Reshaping an antibody Fv against a RelE/ParE family toxin

An isoleucine on a loop of the target sat at the heart of this site, with both antibody chains closing around it. The target was a type II toxin-antitoxin system RelE/ParE family toxin from an Erysipelotrichia bacterium. Every structure and binding outcome here was computed, so they are plausible estimates rather than measurements.

Target sequence: MNFRVYFSKYAYQQLNQLEEANRVLLLGWLKKNLEGTNAPRLLGHPLKNILFGHYKFVVGRFRLLILIEDKKLVVLKINETK

Starting Fv: VH: EVKLEESGGGLVQPGGSMKLSCAASGFTFSRYVMDWVRQSPEKGLEWVAEIKSKAYGYATNYAESVKGRFTISRDDSRSVVYLQMNNLKPEDTGIYYCTGNVFLYWGQGTTLTVSS VL: DIVLTQSPASLAVSLGQRATISCRASESLSTEDHEGLNWFQQKAGQPPKFLIYAAVILYSGVPARFSGSGSGTDFSLIIHPVEEDDTAVYFCQQTKKHPYTFGGGTKLEIK

Predicted complex (target, then binder):
């Protein structure tokens, strides 16, 4: 019943373009809060329409677009808020 | 397996009427927005009409070129979406596709020809 | 209405090379959470087939050699490496606001 965190090709490229401090922050947060979780949706905000099944997760100034299905949490896009 | 099957197309004279049907299976039809999209050589792909699910009050939207002439409706118990087309014009000629879940699913299309 | 302009109208690409198809919107397609831009593939005699949504997200089962990029008004579909099966017309579509609109299409041929 444990979910695993994955990155899409696009999100992985975004992650590698972040400043090291921000990359460490996001990876640490994902490991602490989502990797191996039994409650993957608890901290997320569900999205609608074409993004049904997708969730927005807020981590500091970052917003993560995550698809939740089949025991997987797939980080699809990383956005930075101002 | 998702399946959308359109029917009801054919030849009609200008000013005539026709009703298209789309039978859906393989997904929870009542949860999803359904749309009609048409395709012609002259105009390419054109969105025609949308009908939202019950959760959104079955709200409808239409392309300006068909507003007042076309009516989209749905029957969730039978998993069917309809397009009633009145006062048909030659420019309405094309292949009509039923689509579901915000254009994720497509039927094979049914051809409407409006010609005198 | 939001106008989508695709370029080129057609292109021929050698097997194994990169194909890049452009879509430009007459106004921004950005929303709070995503870009309202989809890509479709249409082979002769078939309905359009969903490829990419939210400009950059590959639909399940679509080969990894397809990718999308862009934001705001400028978007690209990239196919690398190009294979024989990729011969088709490719369409962009915006779903940011009604009426939803499509690009005019780009025909890809393998030479």
């Amino acid at each position: 019943m444990n979910f695993r965190v994955y990155f899409s090709k696009y999100a992985y490229q975004q992650l590698n373009q972040l400043e090291e401090a921000n990359r460490v922050l996001l990876l640490g947060w994902l490991k602490k809060n989502l990797e191996g979780t039994n409650a993957p949706r608890l901290l997320g905000h569900p999205l609608k329409n074409i993004l049904f099944g997708h969730y927005k997760f807020v981590v500091g100034r970052f917003r993560l677009l995550i698809l939740i299905e089949d025991k997987k949490l797939v980080v699809l896009k990383i956005n930075e808020t101002k | 397996e998702v399946k959308l099957e359109e029917s009801g197309g054919g030849l009609v004279q200008p000013g005539g009427s026709m009703k298209l049907s789309c039978a859906a299976s393989g997904f929870t039809f009542s949860r999803y927005v359904m749309d009609w999209v048409r395709q012609s050589p002259e105009k390419g792909l054109e969105w025609v009409a949308e009908i939202k699910s019950k959760a959104y009050g079955y709200a409808t939207n239409y392309a300006e070129s068909v507003k007042g002439r076309f009516t989209i409706s749905r029957d969730d118990s039978r998993s069917v979406v309809y397009l009633q087309m009145n006062n048909l014009k030659p420019e309405d000629t094309g292949i009509y596709y039923c689509t579901g879940n915000v254009f994720l699913y497509w039927g094979q299309g049914t051809t409407l020809t409006v010609s005198s | 209405d939001i106008v989508l302009t695709q370029s080129p109208a057609s292109l021929a690409v050698s097997l194994g090379q990169r194909a890049t198809i452009s879509c430009r919107a007459s106004e921004s397609l950005s929303t709070e959470d995503h870009e309202g831009l989809n890509w479709f593939q249409q082979k002769a005699g078939q309905p359009p087939k969903f490829l990419i949504y939210a400009a950059v997200i590959l639909y399940s089962g679509v080969p990894a050699r397809f990718s999308g990029s862009g934001s705001g008004t400028d978007f690209s579909l990239i196919i690398h490496p190009v294979e024989e099966d990729d011969t088709a017309v490719y369409f962009c579509q915006q779903t940011k606001k009604h009426p939803y609109t499509f690009g005019g299409g780009t025909k890809l041929e393998i030479k």

Numbering is sequential along each chain, not by an antibody scheme. At the start, heavy-chain Val102 and light-chain Phe50 and Tyr53 lay against that isoleucine, target Ile50. In CDR-L1, light-chain Glu32 formed salt bridges with target Lys56 and Arg63, and light-chain Asp33 paired with the same lysine. Each round modified the best design so far, called the parent sequence.

With heavy-chain Y32L+V102L and light-chain E32D in the first round, predicted affinity fell. The substitutions removed a ring that grazed target Phe52, enlarged the side chain against target Ile50 and shortened the acid that reached target Lys56 and Arg63. The variant could not be placed reliably on the target, and the loss could not be assigned to any one change.

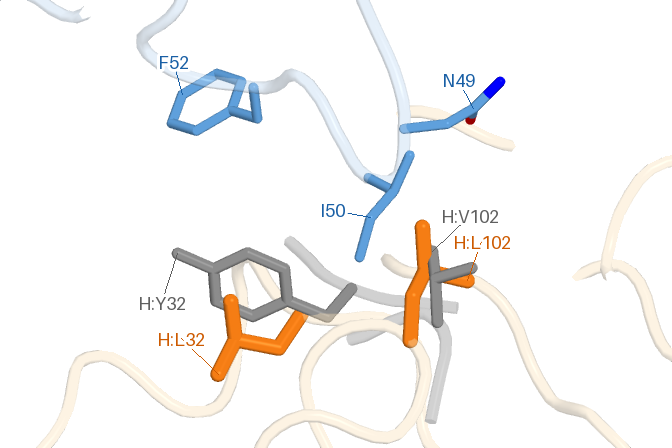
Heavy-chain Y32L+V102L beside target Asn49, Ile50 and Phe52, with old side chains in gray, new ones in orange and target residues in blue. Dashes in these pictures mark polar contacts in a single prediction; the description keeps to bonds found in a majority of the models.

The light-chain E32P variant of round two showed poorer predicted binding. The glutamate had supplied salt bridges and a backbone hydrogen bond to target Arg63. Proline has no charge and restricts the backbone, so it probably removed an anchor of this arrangement, although no dependable complex emerged to confirm that.

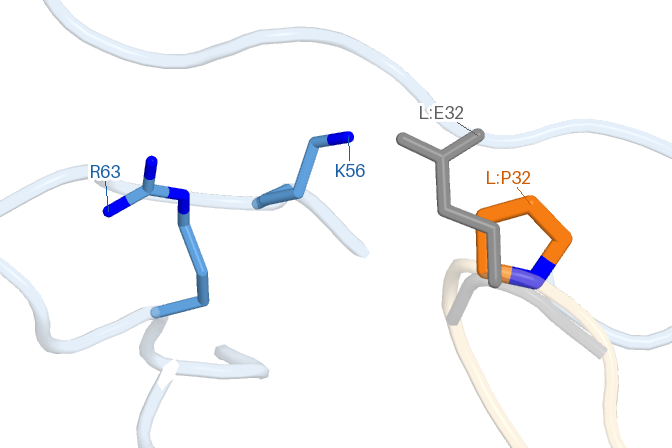
Light-chain E32P with target Lys56 and Arg63.

For round three, heavy-chain Y32K+Y56H with light-chain D33N, the computed verdict was roughly neutral. The heavy-chain tyrosines had only brushed target Phe52 and Lys48, and their replacements made no lasting contact. Light-chain Asn33 stayed against target Leu47 but gave up the salt bridge to target Lys56, suggesting that this charge was dispensable. The parent sequence was retained.

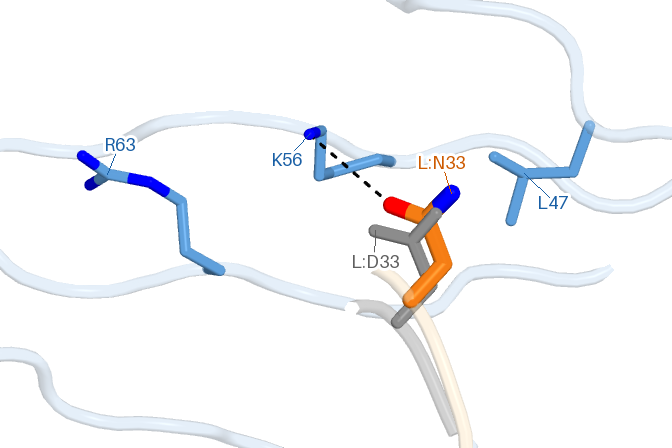
Light-chain D33N with target Leu47, Lys56 and Arg63.

In round four's light-chain E32D+H34W+Y53K variant, modelled recognition of the target was poorer. Light-chain Tyr53, a framework residue, had covered target Ile50, Leu51 and His54 and hydrogen-bonded to the histidine, while light-chain His34 had rested on the leucine. Lysine seemed a poor substitute for a ring on that largely apolar patch. Without a trustworthy structure, however, the shorter acid and the bulky tryptophan remained suspects too.

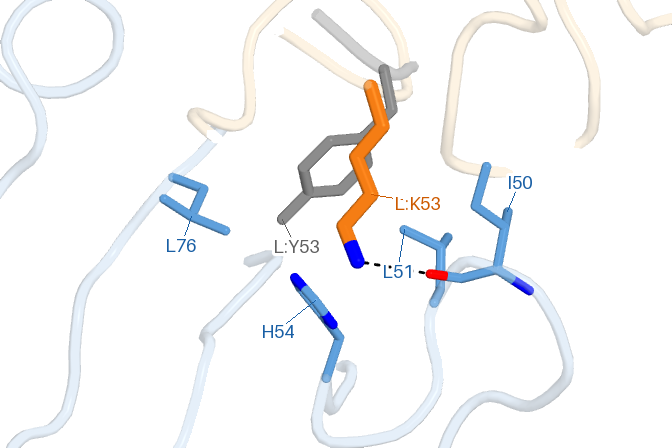
Light-chain Y53K with target Ile50, Leu51, His54 and Leu76.

For heavy-chain R31N+V102N with light-chain D33Y, in round five, binding was expected to rise sharply. Heavy-chain Asn31 settled against target Phe52, which the arginine had hardly reached, and heavy-chain Asn102 in CDR-H3 contacted target Asn49 as well as Ile50. Light-chain Tyr33 traded the aspartate's salt bridge and its contact with target Leu47 for packing against target Lys56 and Arg63, plus a backbone hydrogen bond to target Asn79. An aromatic ring can suit such long basic side chains by lying along them.

The whole Fv also shifted. Heavy-chain Tyr32 and Tyr56 came to rest on target Phe52 and Lys48, respectively, and heavy-chain Asn101 hydrogen-bonded to the phenylalanine's backbone. Light-chain Glu32 lost its bridge to target Lys56, and light-chain His34 left target Leu51. The gain could be credited only to the combination, which became the parent sequence.

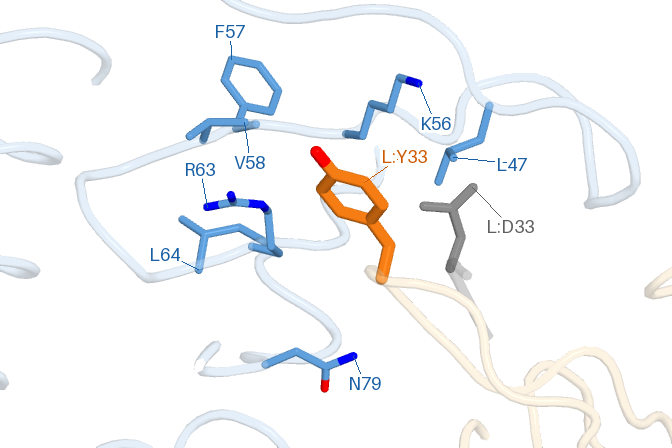
Light-chain D33Y among target residues including Leu47, Lys56, Arg63 and Asn79.

With heavy-chain N31Y and light-chain A54N+V56I in round six, predicted affinity fell steeply. Heavy-chain Tyr31 still met target Phe52. In CDR-L2, light-chain Ile56 kept the valine's contact with target Tyr10 but lost target Lys77, which instead hydrogen-bonded to light-chain Asn54. Light-chain Glu32 even gained a salt bridge to target Arg63, and light-chain Thr95 a backbone hydrogen bond to target Asn49, so the contacts did not explain so large a loss.

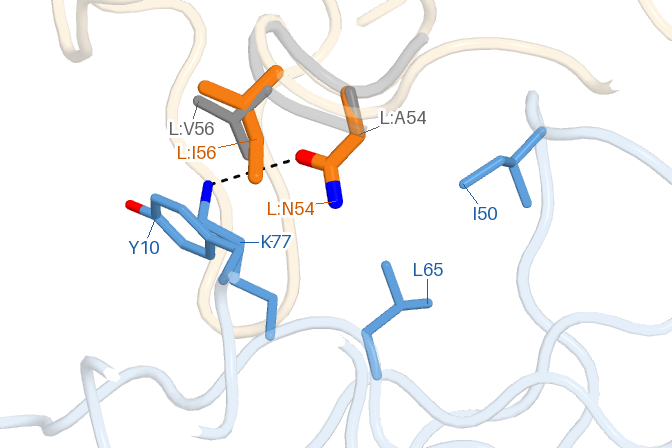
Light-chain A54N+V56I with target Tyr10, Ile50, Leu65 and Lys77.

Round seven's heavy-chain Y32H variant showed far poorer predicted binding. This CDR-H1 tyrosine had leaned on target Phe52, and replacing it alone left no well-defined complex. The smaller, more polar histidine was probably an inadequate hydrophobic partner for the phenyl ring.

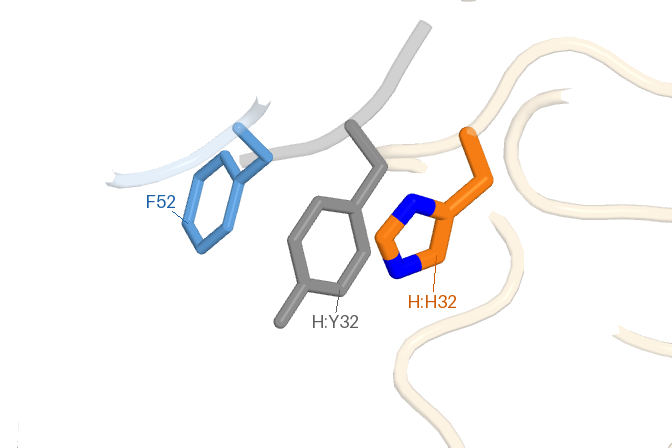
Heavy-chain Y32H with target Phe52.

In round eight, on heavy-chain L104I with light-chain Y33F+V56T, the computed verdict was strongly unfavorable. These conservative-looking substitutions moved a branch point against target Leu51, removed the hydroxyl from the ring on target Lys56 and Arg63, and put a polar group against target Tyr10 and Lys77. Any of them might have spoiled the fit, and the variant's placement was too uncertain to say which.

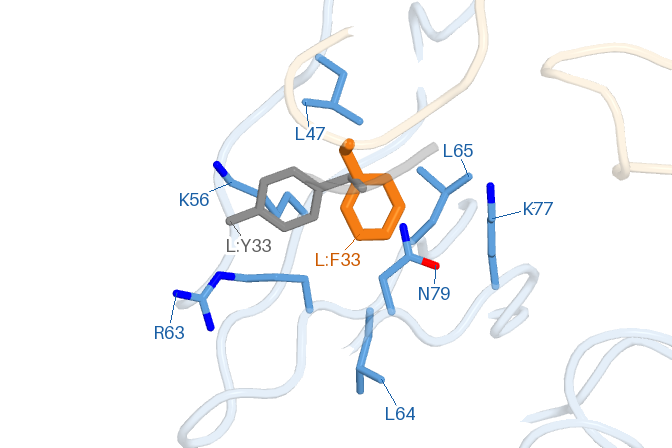
Light-chain Y33F among target residues including Lys56, Arg63 and Asn79.

In the light-chain H34Y variant of round nine, modelled recognition was better. The histidine had contacted only target Ile50, whereas tyrosine also reached target Leu47 and Leu65. The larger ring apparently filled out a hydrophobic patch spanning the loop and a neighboring strand. It was carried into the parent sequence.

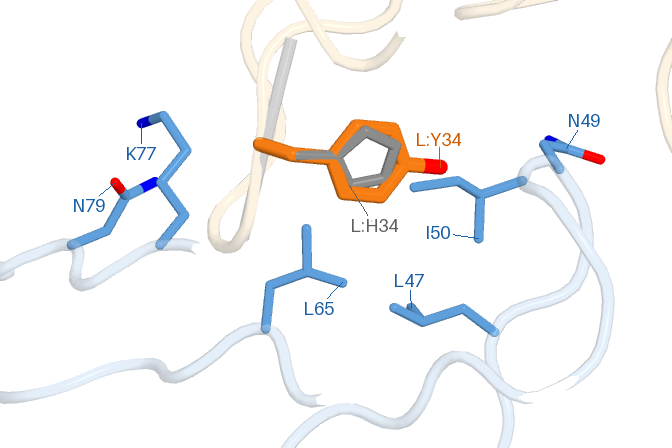
Light-chain H34Y among target residues including Leu47, Ile50 and Leu65.

For heavy-chain K52N with light-chain E32P+Y100W, in round ten, binding was expected to rise. Light-chain Trp100 in CDR-L3 packed against target Asn49, where the tyrosine had made a hydrogen bond. Heavy-chain Asn52 merely skimmed target Lys48, as the lysine had skimmed target Asn49. Light-chain Pro32 preserved a backbone hydrogen bond to target Asn79, by then the glutamate's only steady contact. Unlike in round two, there was no salt bridge to lose, which may be why proline was now accommodated. All three entered the parent sequence, their separate contributions unresolved.

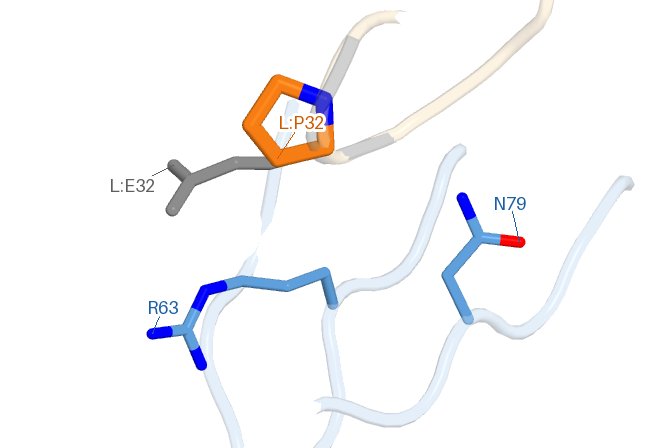
Light-chain E32P with target Arg63 and Asn79.

With heavy-chain Y56M and light-chain T31E+K96L in round eleven, predicted affinity dropped markedly. Heavy-chain Met56 still lay on target Lys48, and the light-chain positions stayed at the fringes of target Asn79 and Asn49. The contacts thus offered no explanation, though losing the ring or making the light chain more negative might have mattered.

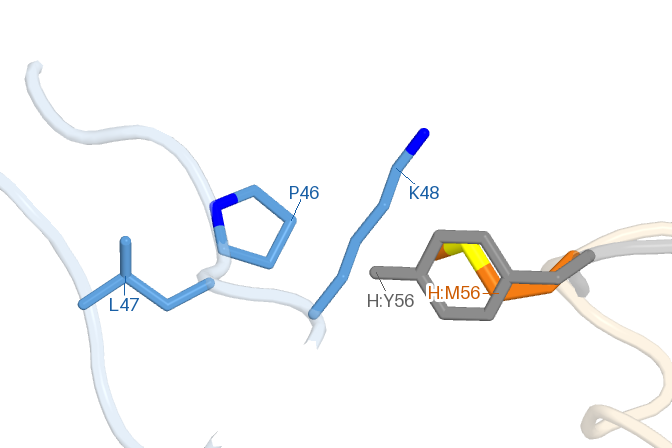
Heavy-chain Y56M with target Pro46, Leu47 and Lys48.

The heavy-chain Y32I variant of round twelve showed essentially unchanged predicted binding. Isoleucine met target Phe52 as tyrosine had. Set beside the histidine result, this suggested that the position needed hydrophobic surface more than an aromatic ring. The parent sequence kept its tyrosine.

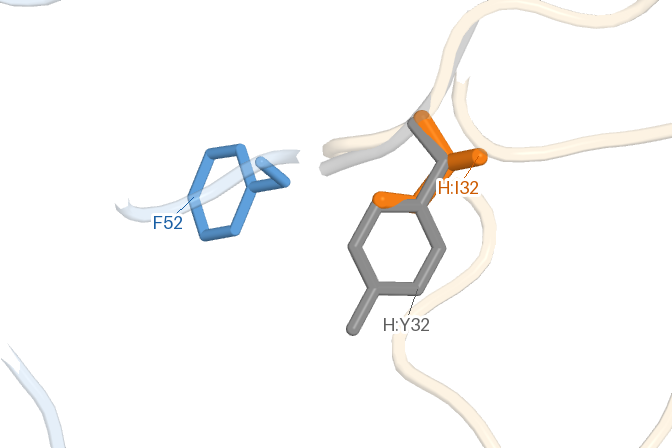
Heavy-chain Y32I with target Phe52.

For round thirteen, heavy-chain N31S+Y56A with light-chain Y34W, the computed verdict was unfavorable. Heavy-chain Ser31 remained on target Phe52, but heavy-chain Ala56 no longer reached target Lys48. Light-chain Trp34 held target Leu47 and Ile50 while losing Leu65. Either missing contact could have accounted for the decline.

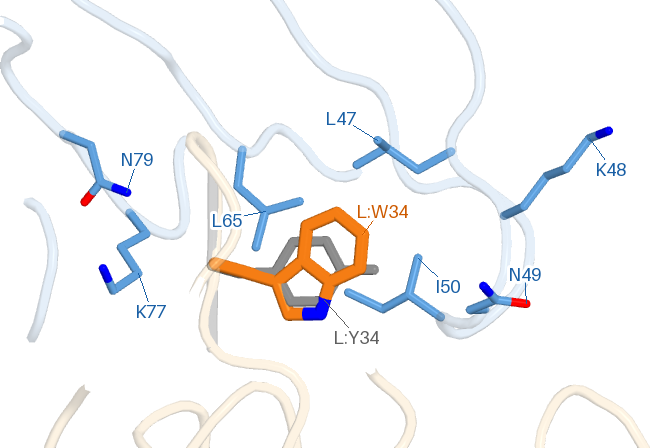
Light-chain Y34W among target residues including Leu47, Ile50 and Leu65.

In round fourteen's heavy-chain N31H variant, modelled recognition was intact. Histidine sat against target Phe52 much as asparagine had, so either polar side chain seemed to serve. With no clear gain, the parent sequence stood.

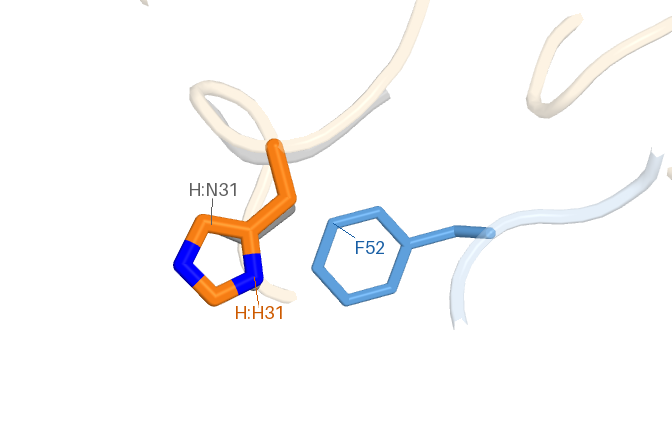
Heavy-chain N31H with target Phe52.

For heavy-chain N52W+Y56D with light-chain V56W, in round fifteen, binding was expected to fall a long way. Heavy-chain Trp52 pressed on target Lys48, heavy-chain Asp56 formed a salt bridge with it, and heavy-chain Asn102 hydrogen-bonded to its backbone. Light-chain Trp56 added target Leu76 to the valine's contacts, and light-chain Tyr33 picked up target Leu64 and Asn79. These gains did not explain the loss. Crowding by the tryptophans or the cost of burying an acid may have outweighed them.

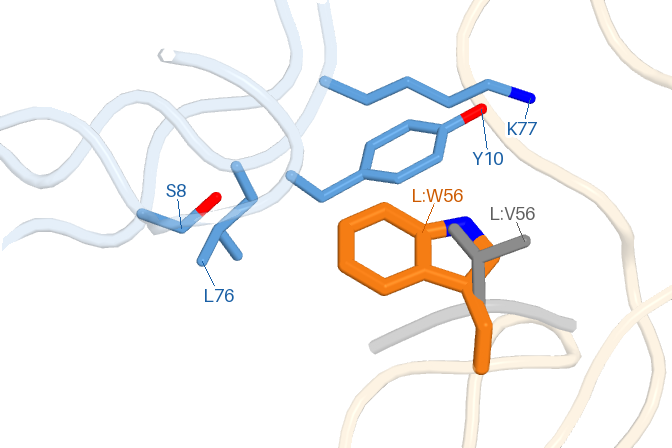
Light-chain V56W with target Ser8, Tyr10, Leu76 and Lys77.

The best design overall came from round ten and carried heavy-chain R31N+K52N+V102N and light-chain E32P+D33Y+H34Y+Y100W. It was predicted to bind far better than the starting Fv, with a confidently modelled interface.

Final Fv: VH: EVKLEESGGGLVQPGGSMKLSCAASGFTFSNYVMDWVRQSPEKGLEWVAEINSKAYGYATNYAESVKGRFTISRDDSRSVVYLQMNNLKPEDTGIYYCTGNNFLYWGQGTTLTVSS VL: DIVLTQSPASLAVSLGQRATISCRASESLSTPYYEGLNWFQQKAGQPPKFLIYAAVILYSGVPARFSGSGSGTDFSLIIHPVEEDDTAVYFCQQTKKHPWTFGGGTKLEIK

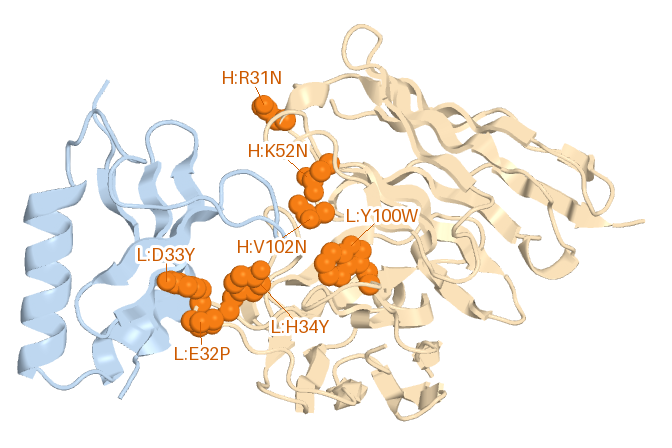
The whole final complex, with the target in pale blue, the binder in pale orange and side chains that differ from the start as orange spheres.

The predictions favored a binder that covered the target loop from Leu47 to Phe52 with uncharged side chains. The clearest evidence was for tyrosine at light-chain 34, spanning target Leu47, Ile50 and Leu65, and for tyrosine or isoleucine at heavy-chain 32 against target Phe52, with asparagine or histidine beside it at heavy-chain 31. Light-chain Tyr33 on target Lys56 and Arg63, and heavy-chain Asn102 and light-chain Trp100 at target Asn49, were favored as parts of combinations. The best design also kept heavy-chain Tyr56 on target Lys48, heavy-chain Asn101 bonded to the loop backbone, heavy-chain Leu104 and light-chain Tyr53 on target Leu51, and a compact light-chain Val56 against target Tyr10 and Lys77.

The predictions disfavored histidine at heavy-chain 32, and proline at light-chain 32 while the glutamate there still made salt bridges. Every variant that replaced light-chain Val56, or heavy-chain Tyr56 once it had engaged the target, also fared worse, though always alongside other substitutions. Extra salt bridges, hydrogen bonds and bulk were not in themselves a route to better predicted binding.